# Side-chain substitutions in a nanobody designed against an Acuticoccus ANTAR domain-containing protein

A valine at the end of a helix marks this site on an ANTAR domain-containing protein from Acuticoccus. Around it lie a glutamine, several nonpolar side chains and a number of acidic ones. The binder is a 119-residue nanobody (VHH), numbered sequentially along its chain, as is the target. All structures and binding effects described here are computed, and none is measured.

Target sequence: MADAGPGRAALDRLTGPLENVAALLCFVAGDGWDEARADVIVRLHQVGNRRDVADAIRTAERTVRAEIDAATAIDHLADKLRRRLDGAERACITDMVSKVAYAGSNSSTRASRAVARLLKG

Starting binder sequence: QVQLVESGGGLVQPGGSLRLSCAASGSSVSDYVVGWYRQAPGEQRESVASMYLTGSTDYADSVKGRFTISRDNAKNTVALQMNSLKPEDTAVYYCHAWRLSDYGRYSYWGQGTQVTVSS

Computed backbone of the complex, before any changes:
């Protein structure tokens, strides 16, 4: 497969797992992000400290503004997280993805896509 | 670096109770998702109970209503109260602490403590 454009480079610059989770949730929520944001922050606080969560959210929001194709971003981020996290951590993130599935007009389809990638064997 | 040491395992009759304890050192348990996992011979390790940074809890369906996870920040310990024990609860129980950050993942396991439920 040919190399991705500038949008893929923005995803690759996300170095830590919490940033990657925040970005994934942001892409899944899509046009529903403004409504989902507060709940996502609360859920991320379950697994990360307040400073790191705040920073991850800011970075995720910048990343989404880079006009990356959402399906491509979701596949990339979910695959990265699947490789970096163990089963318990992935189950937790999968639950968070499911909780934003109602946020926006395409969030249900995007959530299903993300979950399938996170749970790949 | 966080070190976790479990204690409180042993042999108990069906219907009995045990309390497992996990002593943490190197960092506060309040900074982590803490939990208990178990593994029976020939089986995969499974989650039993978790407590998130927020204090909220989650339990495997097979133990709901019988097991209770708790955290004591002053003693830097995590406990699992196990009531109404069944032979199916026989396993090595592991304490686990993890969190995510912008710099990496932090994940630590104890060495495990044996719980045997037998008549």
């Amino acid at each position: 497969m040919a190399d991705a454009g500038p949008g893929r480079a923005a995803l690759d610059r996300l170095t830590g797992p919490l940033e990657n989770v925040a970005a994934l949730l942001c892409f899944v929520a899509g046009d529903g992000w403004d409504e989902a944001r507060a709940d996502v922050i609360v859920r991320l606080h379950q697994v990360g400290n307040r400073r790191d969560v705040a920073d991850a959210i800011r970075t995720a929001e910048r990343t989404v503004r880079a006009e990356i194709d959402a399906a491509t971003a979701i596949d990339h981020l979910a695959d990265k997280l699947r490789r970096r996290l163990d089963g318990a951590e992935r189950a937790c993130i999968t639950d968070m993805v499911s909780k934003v599935a109602y946020a926006g007009s395409n969030s249900s389809t995007r959530a299903s896509r993300a979950v399938a990638r996170l749970l790949k064997g | 670096q966080v070190q976790l040491v479990e204690s409180g395992g042993g042999l108990v009759q069906p219907g009995g109770s045990l309390r497992l304890s996990c002593a943490a050192s190197g960092s506060s348990v309040s900074d982590y998702v803490v939990g208990w996992y178990r593994q029976a011979p020939g089986e995969q390790r499974e989650s039993v109970a978790s407590m998130y940074l927020t204090g909220s809890t989650d339990y495997a369906d097979s133990v709901k209503g019988r097991f209770t996870i708790s955290r004591d920040n002053a003693k830097n310990t995590v406990a699992l109260q196990m009531n109404s024990l069944k032979p199916e609860d026989t396993a090595v129980y592991y304490c686990h602490a993890w969190r995510l950050s912008d710099y990496g993942r932090y994940s630590y396991w104890g060495q495990g403590t044996q719980v045997t439920v037998s008549s």

At the start, binder residues V33, Y52, L53, W98 and L100 surround that valine, target V47. CDR2 also meets target Q46, CDR3 reaches target L18, E19 and E89, and framework Y37 rests on target A88. Each mutant is built on the working design, the best so far, and compared with it.

## 1. T54S

If T54S is applied to the binder, predicted binding goes up. In CDR2, T54 packs against target Q46, whereas serine, a methyl group smaller, only grazes it. Elsewhere, binder L100 gains contact with target E89, and binder Y103 forms a hydrogen bond to target D55. The smaller residue may let the binder settle differently. T54S enters the working design.

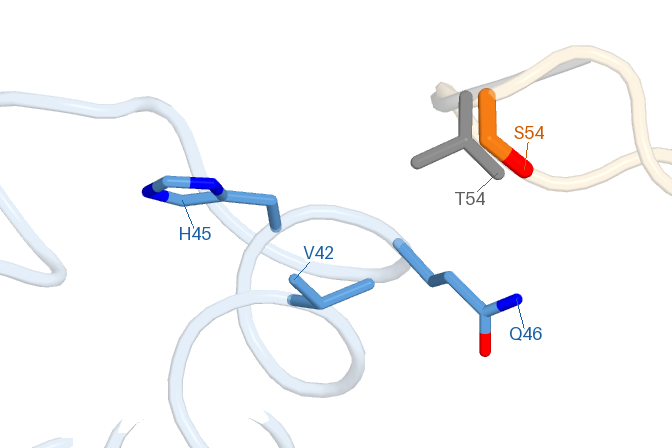
T54S beside target V42, H45 and Q46, with the old side chain in gray, the new one in orange and target residues in blue. Dashes in these pictures mark polar contacts in a single prediction; the description keeps to bonds found in a majority of the models.

## 2. D102E

Introducing D102E sharply decreases predicted affinity. In CDR3, D102 lies against target G16, L18 and E19 and hydrogen-bonds to the backbone of the latter two, despite the nearby negative charge of E19. The longer glutamate loses these contacts and sits near three target acids, E19, D52 and D55. It probably trades a good fit for more repulsion, and D102 stays.

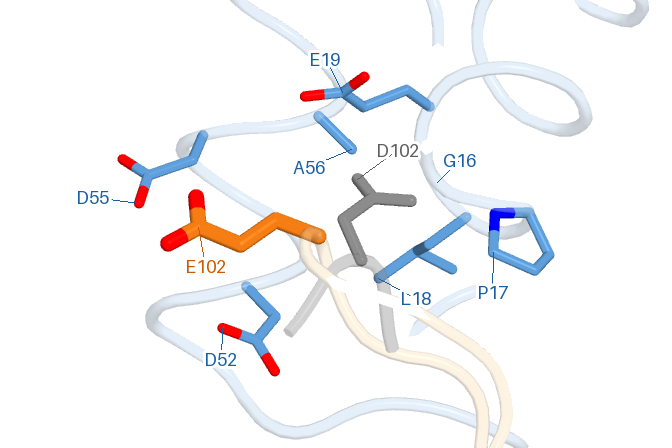
D102E with target G16 to E19, D52 and D55.

## 3. L53F

In the model, L53F renders the binder much less sticky toward the target. Both residues at this CDR2 position form a backbone hydrogen bond with target Q46 and pack against Q46, V47 and G48. The differences lie in CDR3, where binder L100 leaves target V47 and E89 for P17, and binder D102 approaches the like charge of target D55. The bulkier ring may shift the binder's seating, so leucine is kept.

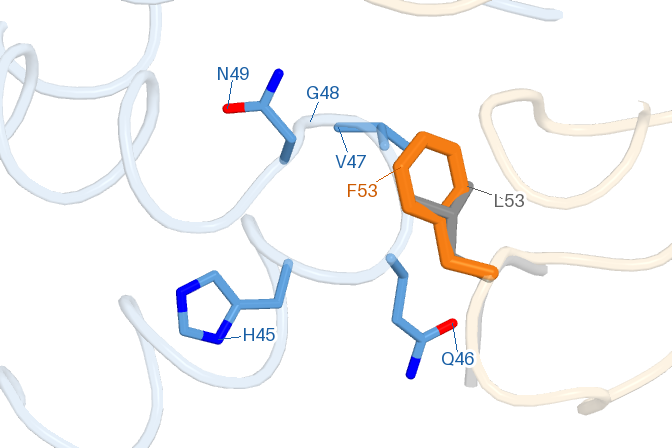
L53F with target H45 to N49.

## 4. V33R and Y103S

With V33R and Y103S in place, the binder is predicted to outbind the working design. In CDR1, V33 contacts target V47, while the longer arginine reaches target C92. In CDR3, serine gives up the tyrosine's packing on target D52 and hydrogen bond to D55, and only brushes P17. Binder H96 now packs against and hydrogen-bonds to target E89.

Added positive charge may suit this acidic site, but the effects of the two substitutions cannot be separated. Both are carried forward.

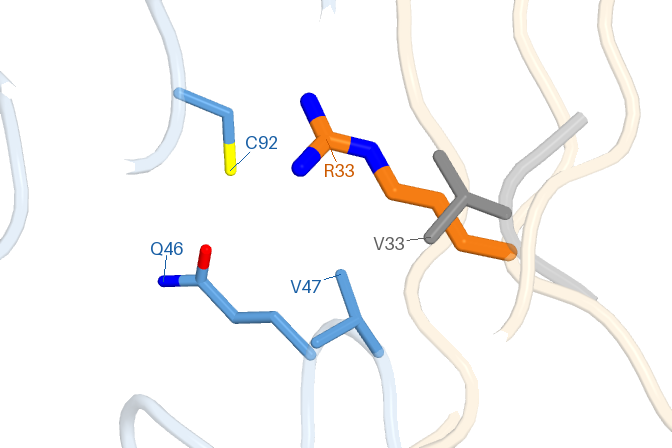
V33R with target Q46, V47 and C92.

## 5. S107K

S107K is expected to lower affinity greatly. S107 in CDR3 hydrogen-bonds to target E89, and the lysine mutant yields no reliable model of the complex. Although lysine complements glutamate in charge, it may be too long for a spot that a short hydroxyl side chain already reaches. S107 is retained.

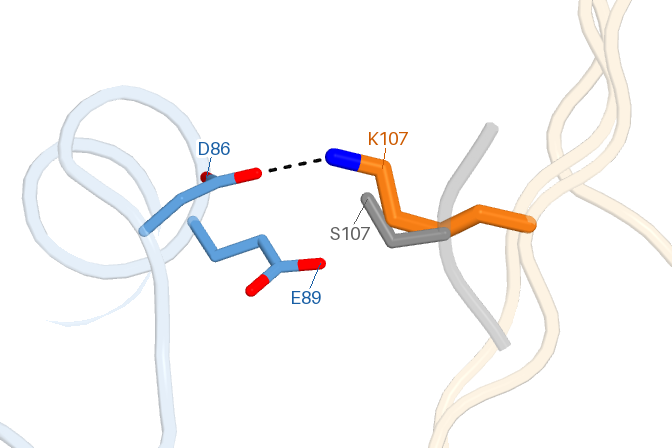
S107K with target D86 and E89.

## 6. L53I and S54E

Consider L53I together with S54E: the pair badly hurts predicted binding. Isoleucine keeps the leucine's contacts with target Q46, V47 and G48 but loses N49. Glutamate packs against target H45 without the backbone hydrogen bond that S54 makes there, and binder H96 disengages from target E89. Either branching near the backbone or the larger, charged side chain could disturb CDR2. Neither substitution is adopted.

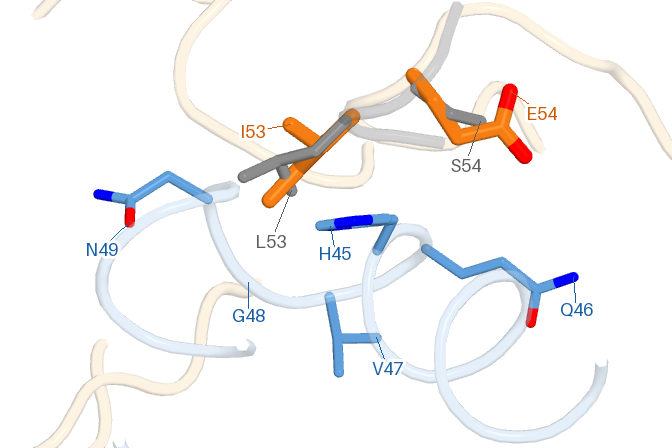
L53I and S54E with target H45 to N49.

## 7. R99E

If the binder carries R99E, predicted binding falls steeply, and the mutant cannot be placed on the target with confidence. R99 in CDR3 makes only slight contact with target V47, so direct contacts do not explain the loss. Arginine may support the loop's shape or offer favorable charge near an acidic surface. It stays.

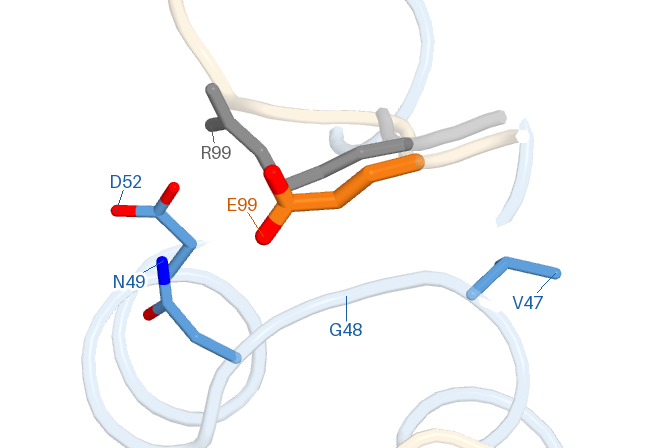
R99E with target V47, G48, N49 and D52.

## 8. W98L

Introducing W98L greatly decreases computed affinity. The tryptophan in CDR3 spans target V47, E89 and C92, while leucine touches only E89. Binder H96 also loses its hydrogen bond to target E89, and binder R105 loses its hold on target R84. The broad ring appears to bridge two helices in a way leucine cannot, and W98 is kept.

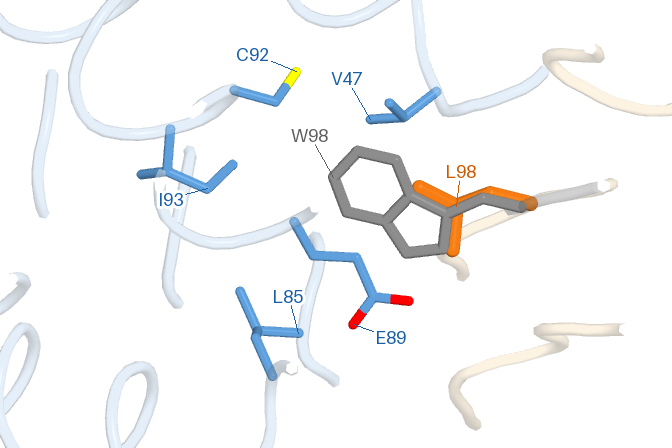
W98L with target V47, L85, E89, C92 and I93.

## 9. L100K

L100K renders the modelled binder far less sticky, leaving no dependable bound arrangement. L100 in CDR3 nestles among target P17, L18 and V47 and shares a backbone hydrogen bond with V47. Lysine would bring a charge into this nonpolar patch, probably at a high cost in lost hydration. L100 remains.

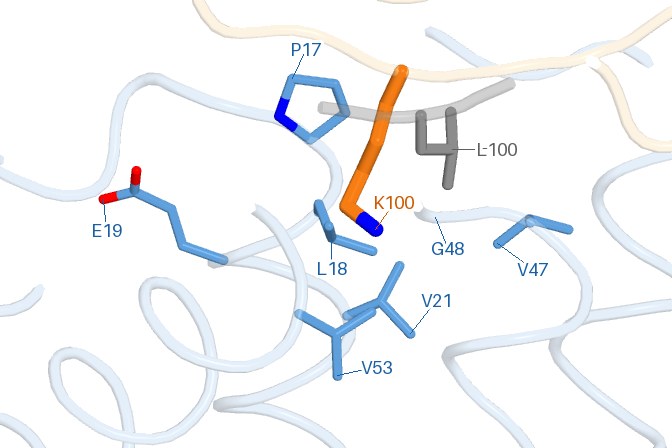
L100K laid onto the earlier design's pose, with target P17, L18, E19, V21 and V47.

## 10. S101L

With S101L in place, the binder is predicted to fall far short of the working design. S101 in CDR3 forms a backbone hydrogen bond with target L18, and the leucine mutant finds no convincing position on the target. Such a close approach of backbones may leave little room for a larger side chain. The substitution is dropped.

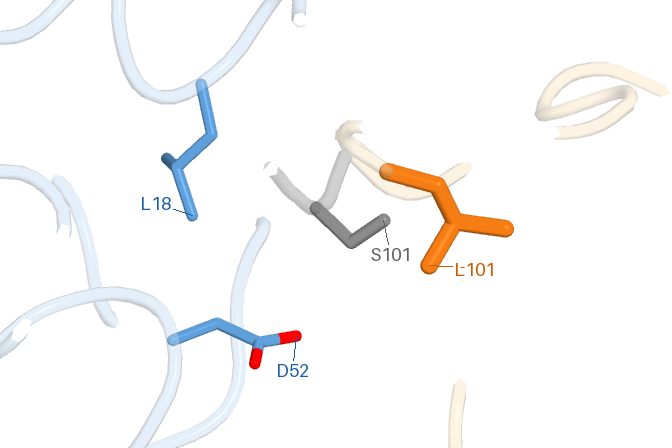
S101L with target L18 and D52.

## 11. S101V

S101V is expected to reduce affinity substantially. Valine only skims target L18 and D52, and the serine's backbone hydrogen bond to L18 is gone. Binder R105 also stops packing against target R84. Even a modest branched side chain seems to hold the backbones apart, so serine stays.

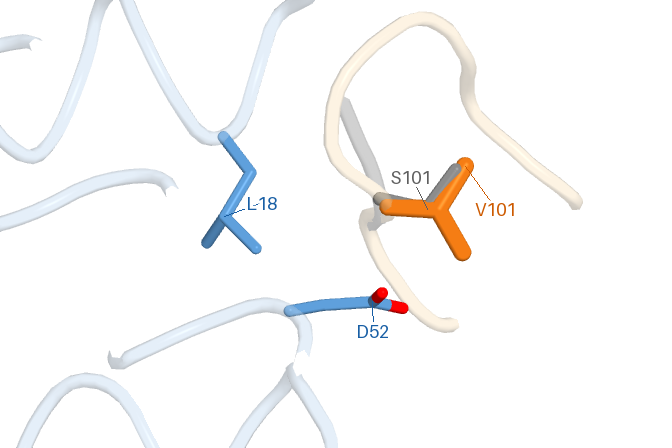
S101V with target L18 and D52.

## 12. H96D

Consider H96D, which severely hurts predicted binding. H96 in CDR3 packs against and hydrogen-bonds to target E89, and no trustworthy complex emerges with aspartate. Replacing a possible hydrogen-bond donor with a negative charge beside E89 likely turns attraction into repulsion. H96 is kept.

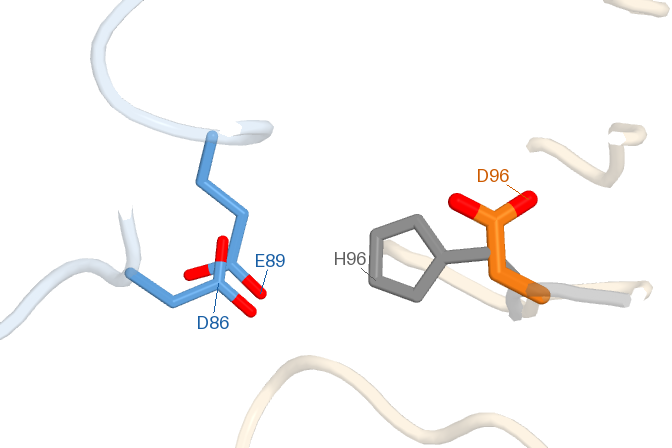
H96D laid onto the earlier design's pose, with target D86 and E89.

## 13. S101K

If S101K is applied, computed binding drops heavily. The serine's backbone pairing with target L18 gives way to an uncertain placement of the whole binder. Leucine, valine and lysine all fare poorly here, which suggests that small size matters more than a charge complementary to nearby target D52. S101 is retained.

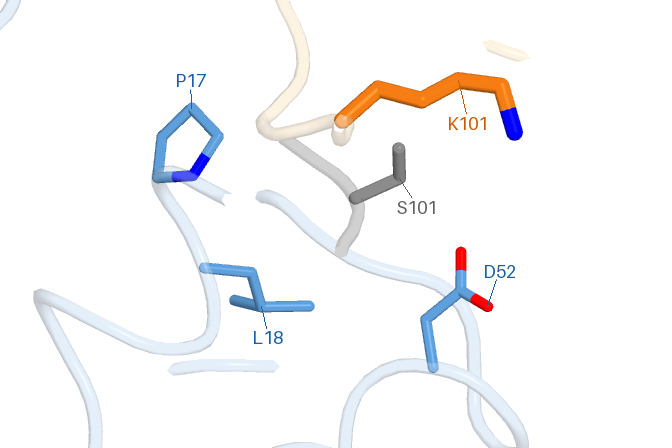
S101K with target P17, L18 and D52.

## 14. D58Y

Introducing D58Y increases predicted affinity. Neither residue at this CDR2 position makes a lasting contact with the target. However, binder R33 moves from target C92 to Q46, where it packs and forms a hydrogen bond, and binder S54 gains packing against target H45. The effect appears indirect, perhaps through removal of a negative charge or a change in how neighboring side chains sit. D58Y joins the working design.

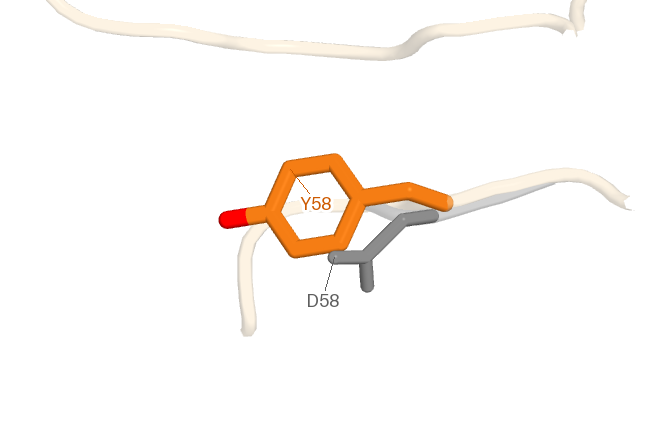
D58Y, with no target residue close enough to be drawn.

## 15. R33S

R33S renders the binder much less sticky in the prediction. Serine hydrogen-bonds to the backbone of target Q46 but lacks the arginine's packing against that residue. Binder S54 loses its contacts with target H45, and binder H96 loses its hydrogen bond to target E89. This single substitution supports a role for the arginine's reach or charge in the working design, and R33 stays.

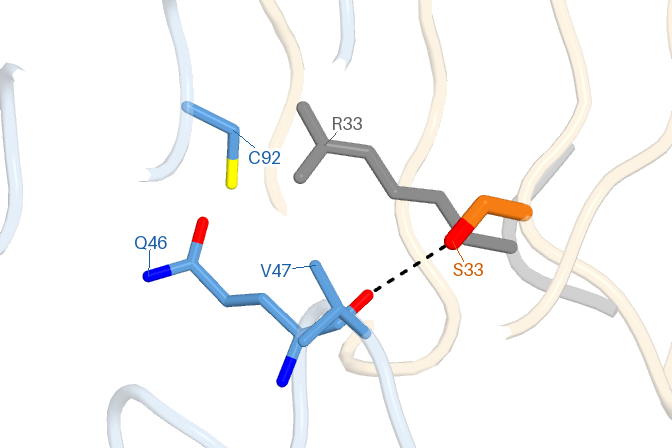
R33S with target Q46, V47 and C92.

## 16. R99W

With R99W in place, the binder is predicted to underperform the working design by a wide margin, and its bound position is unresolved. The arginine's glancing contact with target V47 again explains little. Since an acid and a neutral aromatic both fare badly, the positive charge or a role in shaping CDR3 may be what counts. R99 is kept.

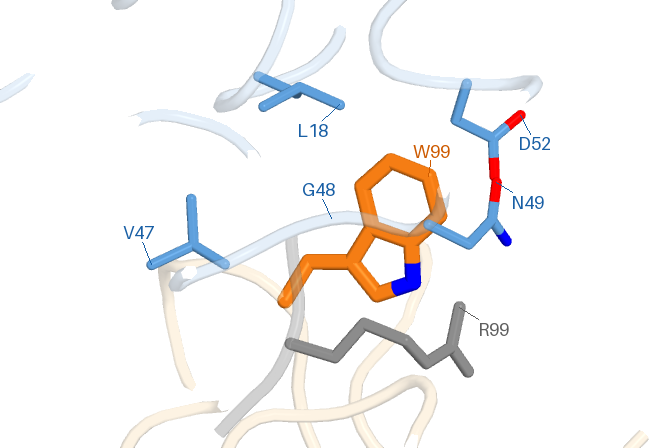
R99W with target L18, V47, G48, N49 and D52.

## 17. S103N and G104V

S103N combined with G104V is expected to lower affinity markedly. In CDR3, asparagine grazes target G16 as well as the P17 that serine brushes. Valine loses the glycine's faint contacts with target P17 and R84, and binder R33 no longer packs against target Q46. The loop may need glycine's backbone freedom, though the pair leaves the cause open. Neither substitution is kept.

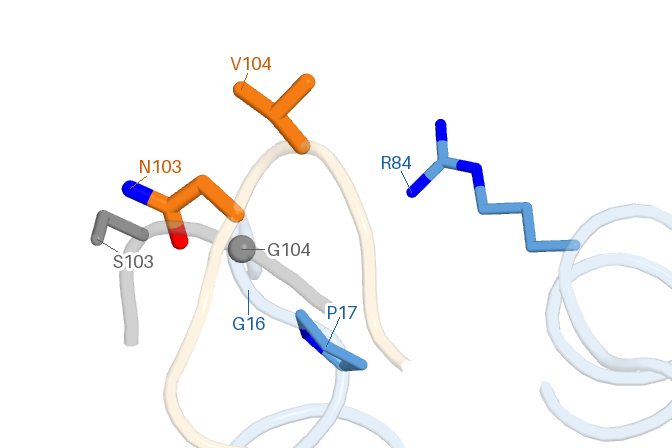
S103N and G104V with target G16, P17 and R84.

## Final design and preferences of the target

The best design carries V33R, T54S, D58Y and Y103S. Its predicted binding is far better than that of the starting design, and its interface is modelled with confidence.

Final binder sequence: QVQLVESGGGLVQPGGSLRLSCAASGSSVSDYRVGWYRQAPGEQRESVASMYLSGSTYYADSVKGRFTISRDNAKNTVALQMNSLKPEDTAVYYCHAWRLSDSGRYSYWGQGTQVTVSS

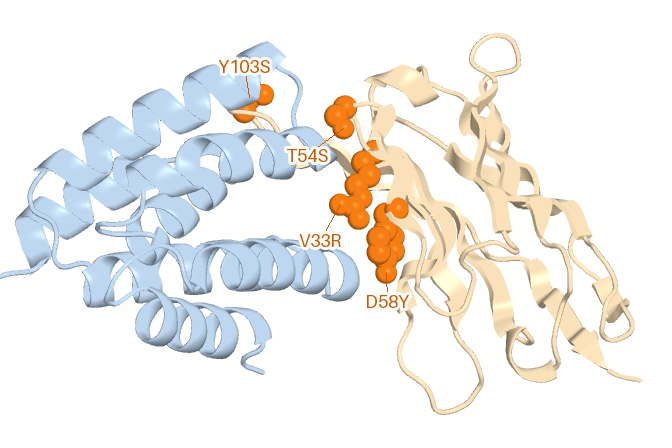
The final complex, with the target in pale blue, the binder in pale orange and side chains that differ from the start as orange spheres.

The predictions favor nonpolar cover around target V47: a broad aromatic at binder position 98 and leucines at 53 and 100. Backbone hydrogen bonds run from binder L53, S54, L100 and S101 to target Q46, H45, V47 and L18, respectively, and small serines are preferred at 54 and 101. Arginine is favored at binder position 33, against target Q46, and at 99, where it makes little contact. Tyrosine is preferred to aspartate at binder position 58, away from the target.

The target's acidic patch appears to want well-placed hydrogen-bond donors. Binder H96 and S107 engage target E89, while binder R105 forms salt bridges with target D86 and E89. Framework W109 hydrogen-bonds to target D86 and joins binder Y37 on target A88. R105, W109 and Y37 are not varied, so their importance is inferred from contacts alone.

The predictions disfavor acids at binder positions 96 and 99, a longer acid at 102, added bulk at 53 or 101, and smaller side chains at 33 or 98. They also disfavor lysine at 100, 101 and 107: even on this acidic surface, positive charge seems to help only where the side chain fits.